Interviewer: The target is a thioesterase domain-containing protein from Moraxellaceae.

Target sequence: MNLQAQQITTLISQSVPLSDMQGFFVDSINLPEVCCVLPFKSSQIRHGNTISGPILMAMADAAMYALMLAVDEKNLASVTRDFQIHFLSRPAAQDLTAMAYLVKDSTKHALMRVEILSGKKLVAHATGSYAKLG

Starting minibinder: MRIFRLTLRRRIGGEEVEYNIEVELDEEDKTARVRITTNRGSTVTFEGLPFEEVREVVQAAFDILDQ

Predicted structure:
């Protein structure tokens, strides 16, 4: 893990309130893409031994924040303007990977997408637009 | 299919935020589509959401919208 990814992971861990997100980390930064991992924890499980929708949502949100920070640390103050997530299938009890991609970056806004994978399986797809405050 | 609409008001940081919540239930698939908009123009949308998770995901959506 490079130093930037480690620094961003630390910032996110201080900012994310969900305990079920413990262990989330930025695995790699290759702009316009960031890869994040959420190690599996049994507390993430809900129905049918599958990881719950709130975890997928939190992971997508955290991955978008990680991407914003990778672009510029001053983007920490950005706020969500639009967020959309499709829950495509219920993820098995295993680690999740989020692939965040910067679709458009401007002075005041950023548009991103996130694919969340369970192994090779796409389990959720999210898009979001963020307003930059700083 | 059933569609529910409601308006909810919450006080966040000394400001009142109005949420317009639209829930569309697909009873055949047992999934929901949820759209939440605020009086400030922010929007969160969920599609393919299992019925049993609607409440928890809506709560998580407020966390995103209340940033």
């Amino acid at each position: 893990m490079n130093l930037q990814a480690q620094q961003i992971t630390t910032l996110i861990s201080q900012s994310v309130p969900l305990s079920d997100m413990q262990g989330f980390f930025v695995d790699s930064i290759n702009l316009p893409e960031v890869c994040c991992v959420l190690p599996f924890k049994s507390s993430q499980i809900r129905h049918g031994n599958t990881i719950s929708g709130p975890i997928l949502m939190a992971m997508a949100d955290a991955a978008m924040y990680a991407l914003m920070l990778a672009v510029d640390e001053k983007n920490l103050a950005s706020v969500t303007r639009d967020f959309q997530i499709h829950f495509l299938s219920r993820p098995a009890a295993q680690d999740l990977t989020a692939m965040a991609y910067l679709v458009k970056d401007s002075t005041k806004h950023a548009l991103m997408r996130v694919e969340i994978l369970s192994g090779k399986k796409l389990v959720a797809h999210a898009t979001g637009s963020y307003a930059k405050l700083g | 299919m059933r569609i529910f609409r409601l308006t909810l008001r919450r006080r966040i940081g000394g400001e009142e935020v109005e949420y317009n919540i639209e829930v569309e239930l697909d009873e055949e698939d047992k999934t929901a589509r949820v759209r939440i908009t605020t009086n400030r123009g922010s929007t969160v949308t969920f599609e393919g959401l299992p019925f049993e998770e609607v409440r928890e995901v809506v709560q998580a959506a407020f966390d995103i919208l209340d940033q």

All structures and binding outcomes here are computed predictions, not laboratory measurements.

What does Gln67→Arg do? This binder loop residue only grazes target Asp61, Val79 and Thr80.

Designer: Predicted binding is improved, and this mutant becomes the baseline. Arg67 forms a salt bridge with target Asp61, so pairing opposite charges probably explains the gain.

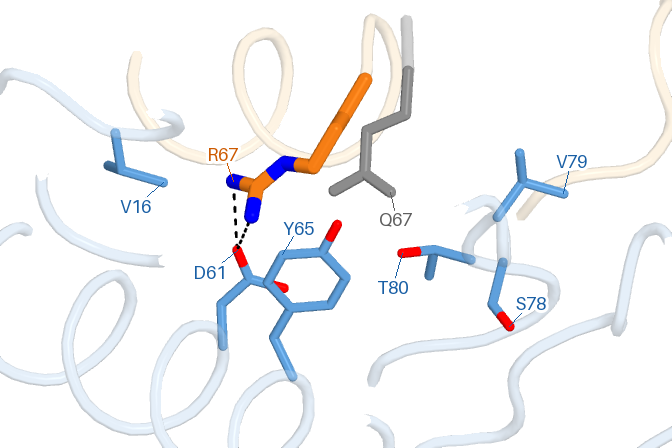
Gln67→Arg near target Asp61, Val79 and Thr80, with the old side chain gray, the new one orange and target residues blue. In every panel, a dashed line is a polar contact in that particular model; the discussion ignores those that don't recur across predictions.

Interviewer: And Val44→Ile + Glu47→Trp + Ala61→Met? On the binder's strand, Val44 touches target Phe83 and Glu47 hydrogen-bonds to target His86; on its helix, Ala61 meets target Met57.

Designer: Predicted binding is greatly reduced. Ile44 keeps its contact, but Trp47 loses that hydrogen bond and Met61 hardly reaches target Met57. The added bulk may disturb the fit, though no single mutation can be blamed.

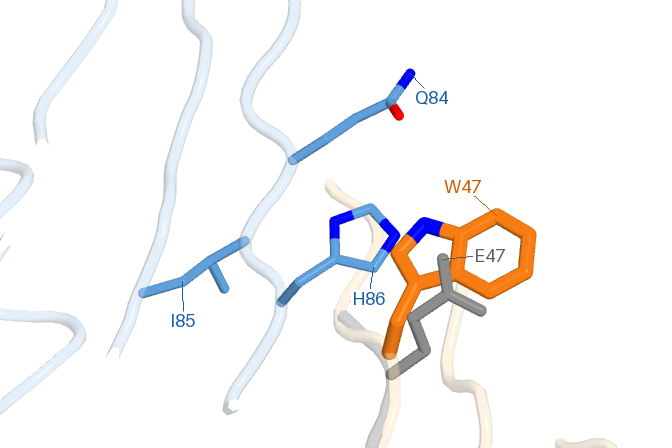
Glu47→Trp beside target Gln84, Ile85 and His86.

Interviewer: What about Thr45→Asn? Binder Thr45 pairs its backbone with target Phe83 and Ile85 and rests against target Gln84.

Designer: It is a poorer predicted binder. Asn45 adds a hydrogen bond to target Gln84, but the binder's helix loses packing against target Met57 and Phe87. Asparagine may support the strand less well than threonine.

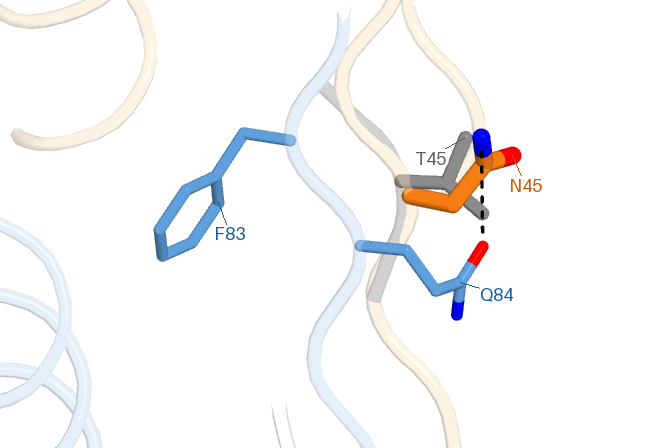
Thr45→Asn beside target Phe83 and Gln84.

Interviewer: In the binder's helix, Glu53 touches target His47 and hydrogen-bonds to the backbone of target Gly53. How does Glu53→Trp fare?

Designer: Predicted binding is essentially unchanged, so the baseline stays. Trp53 lies against target Gly53, Leu56, Phe87 and Arg90, and this packing may just offset the lost hydrogen bond.

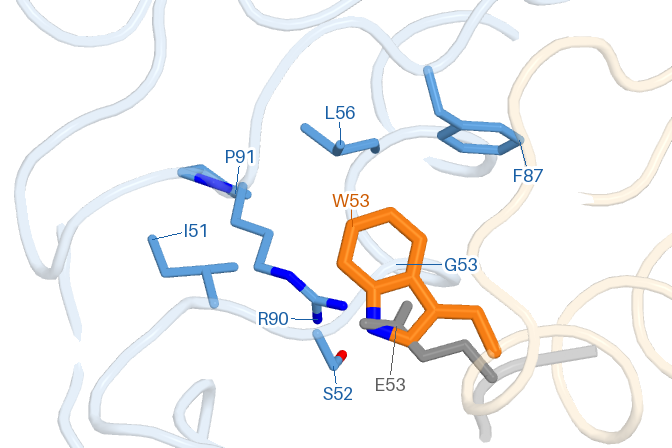
Glu53→Trp among target Gly53, Leu56, Phe87 and Arg90.

Interviewer: And Glu47→Tyr, replacing the binder glutamate bonded to target His86?

Designer: Predicted binding stays about level, and the mutation is not kept. Tyr47 retains the backbone pairing and touches target His86 without the hydrogen bond; ring packing perhaps compensates.

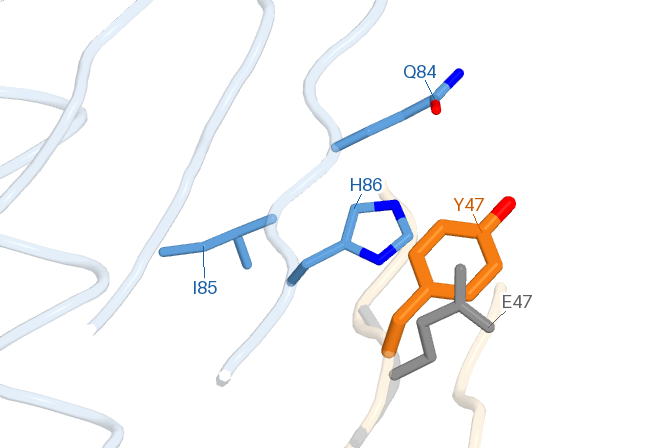
Glu47→Tyr beside target Gln84, Ile85 and His86.

Interviewer: Binder Gly48, in the strand, just brushes target Phe87. What happens with Gly48→Pro?

Designer: This is a far poorer predicted binder. It cannot be placed reliably on the target, so its contacts are unknown. Proline restricts the backbone and lacks an amide hydrogen, which could distort the strand.

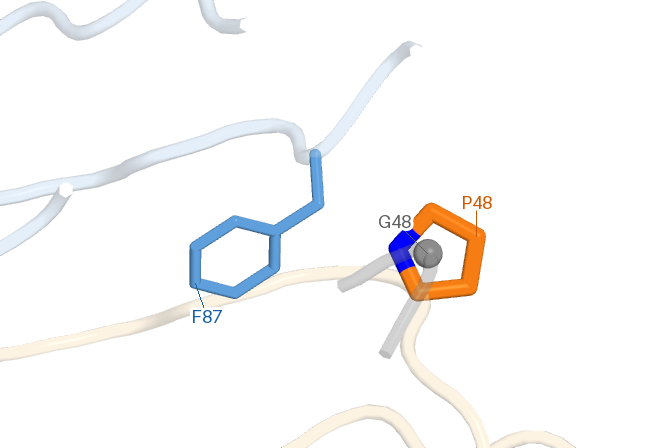
Gly48→Pro near target Phe87.

Interviewer: What of Ser42→His + Leu49→Phe + Ala61→Phe? Binder Ser42 hydrogen-bonds to the backbone of target Thr80, while binder Leu49 and Ala61 touch target Phe87 and Met57, respectively.

Designer: Predicted binding is sharply reduced. Both phenylalanines keep those partners, but His42 trades its hydrogen bond for contact with target Arg81, and binder Thr43 loses its backbone bond to that arginine. Together, the larger residues may shift the strand pairing.

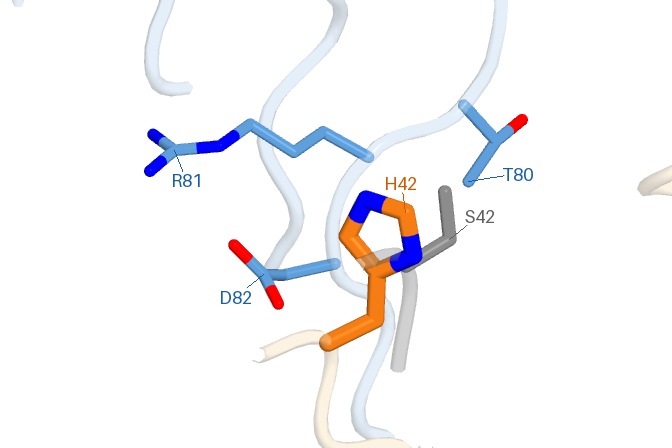
Ser42→His beside target Thr80, Arg81 and Asp82.

Interviewer: How about Gly48→Ser, at the glycine skimming target Phe87?

Designer: Predicted binding is reduced. Ser48 makes the same faint contact, while binder Glu47 switches its hydrogen bond from target His86 to Gln84. Given the proline result, this position may need glycine's backbone freedom.

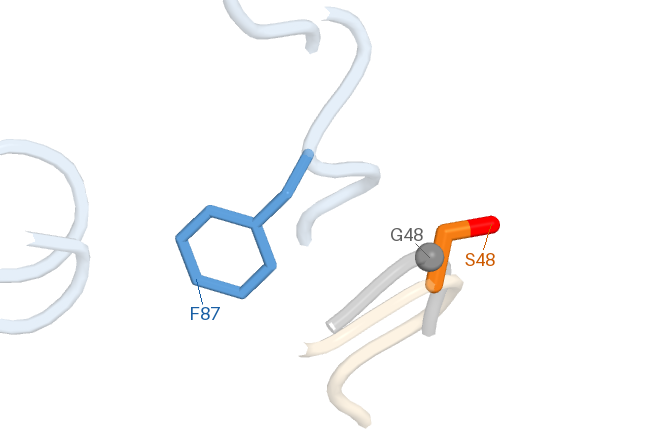
Gly48→Ser near target Phe87.

Interviewer: And Thr45→Val, where the threonine leans on target Gln84?

Designer: The mutant is a poorer predicted binder. Val45 preserves the local contacts, yet the helix loses the same packing as with asparagine. Threonine's combination of branching and a hydroxyl may matter, though the contacts don't show how.

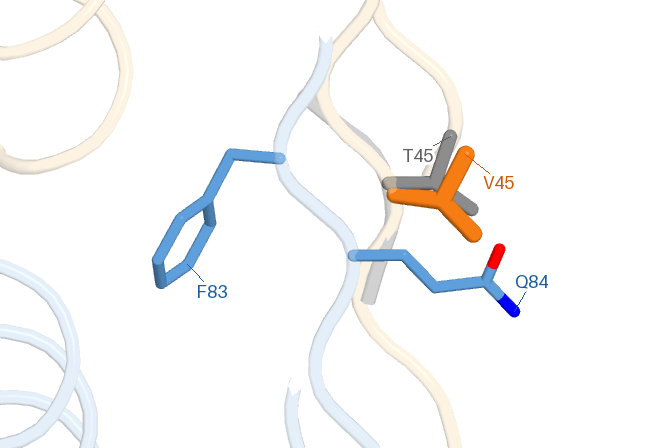
Thr45→Val beside target Phe83 and Gln84.

Interviewer: What does Glu47→Asp do? The glutamate bonds to target His86, and through its backbone to target Ile85 and Phe87.

Designer: Predicted binding is greatly improved, and Asp47 joins Arg67 in the baseline. Its own contacts match glutamate's, so they don't explain the gain. Binder Glu53 acquires a salt bridge with target Arg90, suggesting that the shorter side chain lets the binder settle differently.

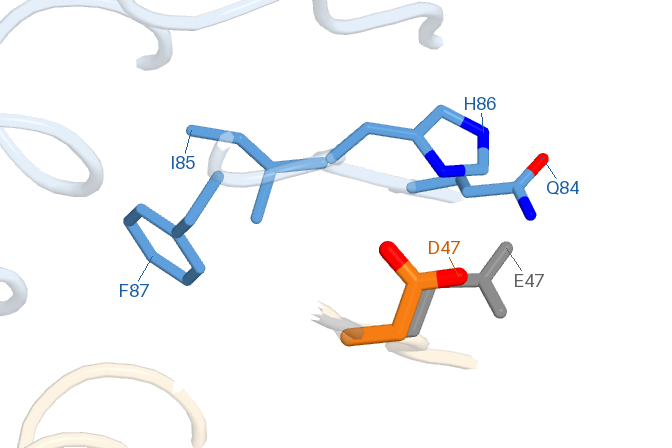
Glu47→Asp beside target Ile85, His86 and Phe87.

Interviewer: Binder Glu53 now touches target His47 and pairs with target Arg90. What about Glu53→Asp?

Designer: That gives a much poorer predicted binder. Asp53 loses both contacts, instead bonding to the backbone of target Gly53 and touching target Pro54, while binder Glu52 takes over the salt bridge. Aspartate probably lacks the reach of glutamate or tryptophan.

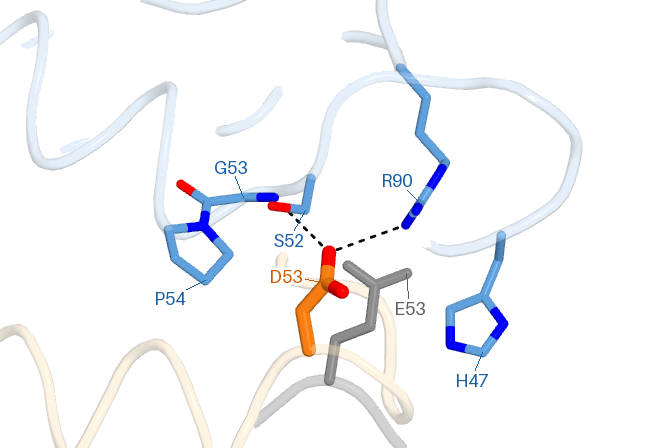
Glu53→Asp among target His47, Gly53, Pro54 and Arg90.

Interviewer: And Phe46→Leu + Asp47→His + Leu49→Pro? Binder Phe46 sits against target Met57, Ile85 and Phe87, binder Asp47 bonds to target His86, and binder Leu49 touches target Phe87.

Designer: This is a better predicted binder, and all three mutations enter the baseline. Leu46 touches only target Met57, and Pro49 still meets target Phe87. Binder His47 keeps the backbone pairing, rests on target His86 and hydrogen-bonds to target Gln84. That bond or proline's rigidity may help, but their effects can't be separated.

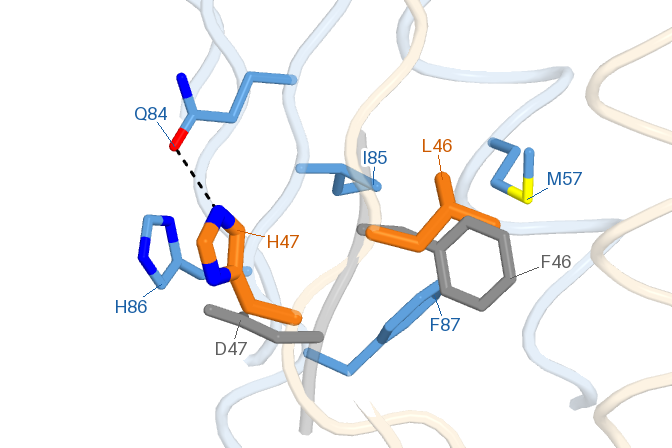
Asp47→His and Phe46→Leu near target Met57, Gln84, His86 and Phe87.

Interviewer: What happens with Ser42→Ala, at the serine bonded to the backbone of target Thr80?

Designer: Predicted binding is effectively unchanged, and serine stays. Ala42 only skims target Thr80 and Arg81, so the hydrogen bond seems to contribute little.

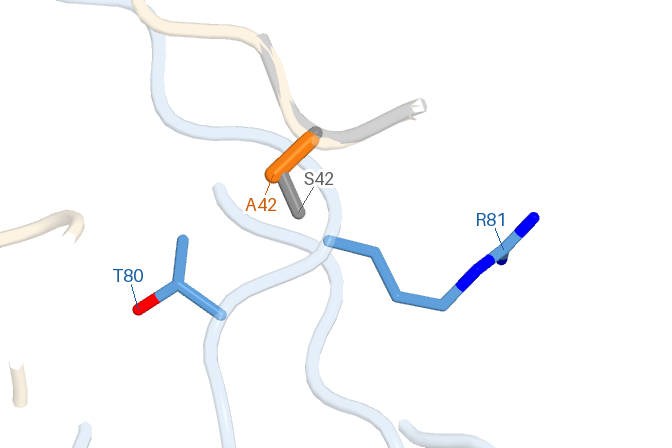
Ser42→Ala beside target Thr80 and Arg81.

Interviewer: How does His47→Asp + Pro49→Ile + Ala60→Met fare? Binder His47 bonds to target Gln84, Pro49 meets target Phe87, and Ala60 in the binder's helix touches target Pro54 and Met57.

Designer: Predicted binding is reduced. Asp47 bonds to target His86 again, Ile49 keeps proline's contact, and Met60 adds target Ala58. However, binder Val57 and Ile64 both lose target Met57. Methionine might wedge the helix away, though this mutant doesn't isolate it.

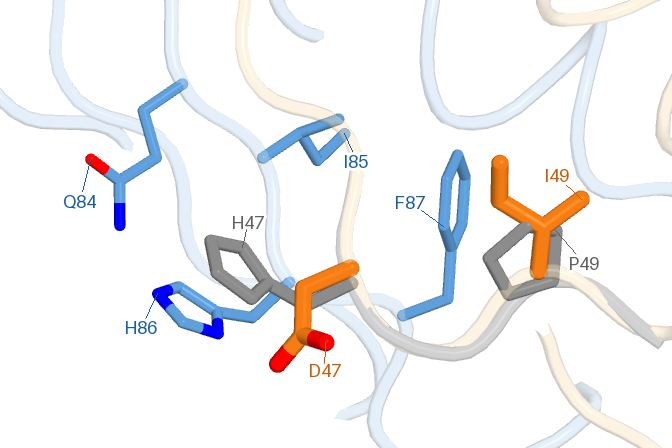
His47→Asp and Pro49→Ile beside target Gln84, His86 and Phe87.

Interviewer: And Gly41→Glu + Leu46→Val + Ala61→Phe? Binder Gly41 grazes target Arg81; target Met57 lies against binder Leu46 and now only lightly against binder Ala61.

Designer: Predicted binding is strongly reduced. Glu41 gains nothing, Val46 adds target Ile85 and Phe87, and Phe61 presses on target Met57, but the helix loses packing against target His47 and Gly53. Crowding at binder position 61 is plausible but unproven.

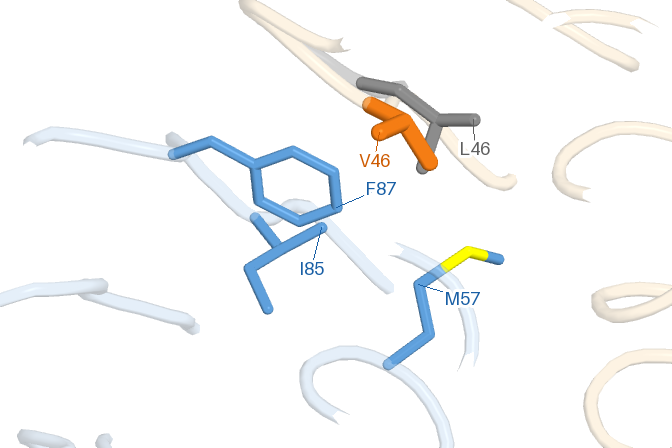
Leu46→Val among target Met57, Ile85 and Phe87.

Interviewer: What about Pro49→Met + Glu53→Gln + Arg67→Trp? The proline touches target Phe87, the glutamate meets target His47, Ser52 and Gly53, and the arginine pairs with target Asp61.

Designer: The result is a far poorer predicted binder. Met49 keeps its partner and Gln53 drops only target Ser52, while Trp67 gives up the salt bridge to lie against target Ser15. Losing that charge pair probably contributes, since introducing Arg67 alone improves predicted binding.

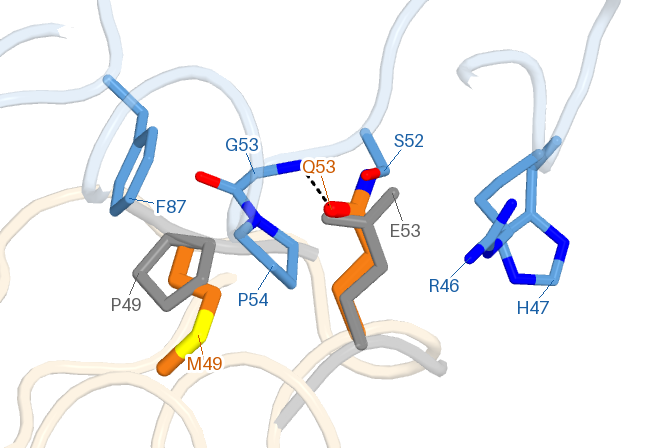
Glu53→Gln and Pro49→Met near target His47, Ser52, Gly53 and Phe87.

Interviewer: And Thr45→Ile + Pro49→Ile + Glu53→Asp? The threonine rests on target Gln84, the proline on target Phe87, and the glutamate on target His47 and Ser52.

Designer: Predicted binding is reduced. Both isoleucines preserve the local contacts, but Asp53 retains only a hydrogen bond to the backbone of target Gly53. The single mutants suggest that binder positions 45 and 53 could both contribute.

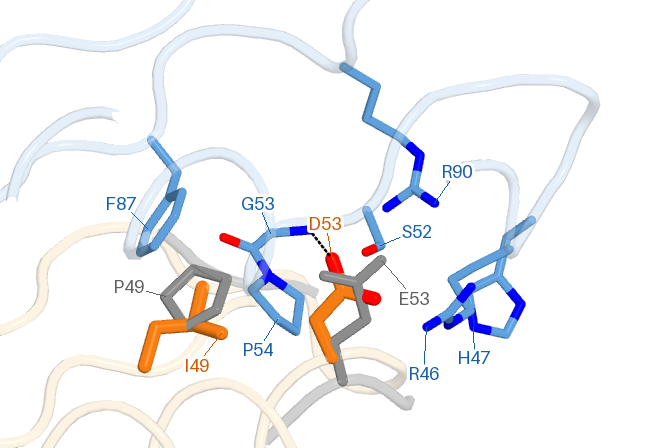
Glu53→Asp and Pro49→Ile near target His47, Ser52, Gly53 and Phe87.

Interviewer: Which design is best overall?

Designer: The baseline carrying Phe46→Leu + Glu47→His + Leu49→Pro + Gln67→Arg. It is a far better predicted binder than the start, with a confidently modelled interface.

Its sequence: MRIFRLTLRRRIGGEEVEYNIEVELDEEDKTARVRITTNRGSTVTLHGPPFEEVREVVQAAFDILDR

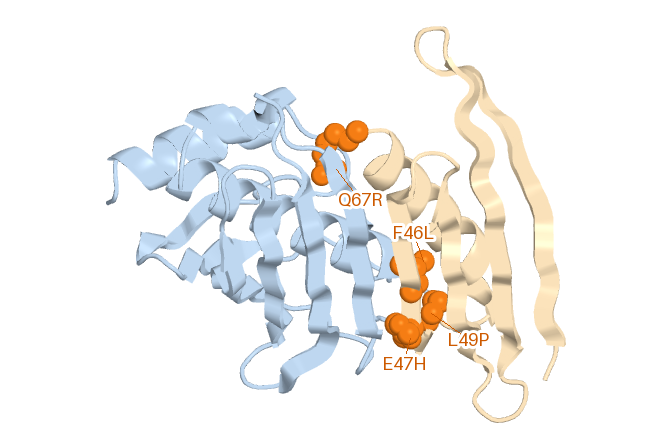
The final complex, with the target pale blue, the binder pale orange and side chains that differ from the start as orange spheres.

Interviewer: What does this target want from a binder?

Designer: The predictions favor a strand whose positions 43, 45 and 47 pair backbone to backbone with target Arg81, Phe83, Ile85 and Phe87. On that binder strand they prefer threonine at 45 and glycine at 48. Position 47 suits a compact hydrogen-bonding residue: aspartate, or histidine alongside Leu46 and Pro49, which cover target Met57 and Phe87.

On the binder's helix, they favor modest hydrophobic side chains, Val57, Ala60 and Ile64, around target Met57, and glutamate's reach at 53. Binder Glu56 and Arg67 supply opposite charges for target Arg46 and Asp61.

They argue against replacing binder Gly48 or Thr45, shortening Glu53 or giving up Arg67. Bulk at binder positions 60 and 61 also looks unfavorable, although that evidence comes only from combined mutations.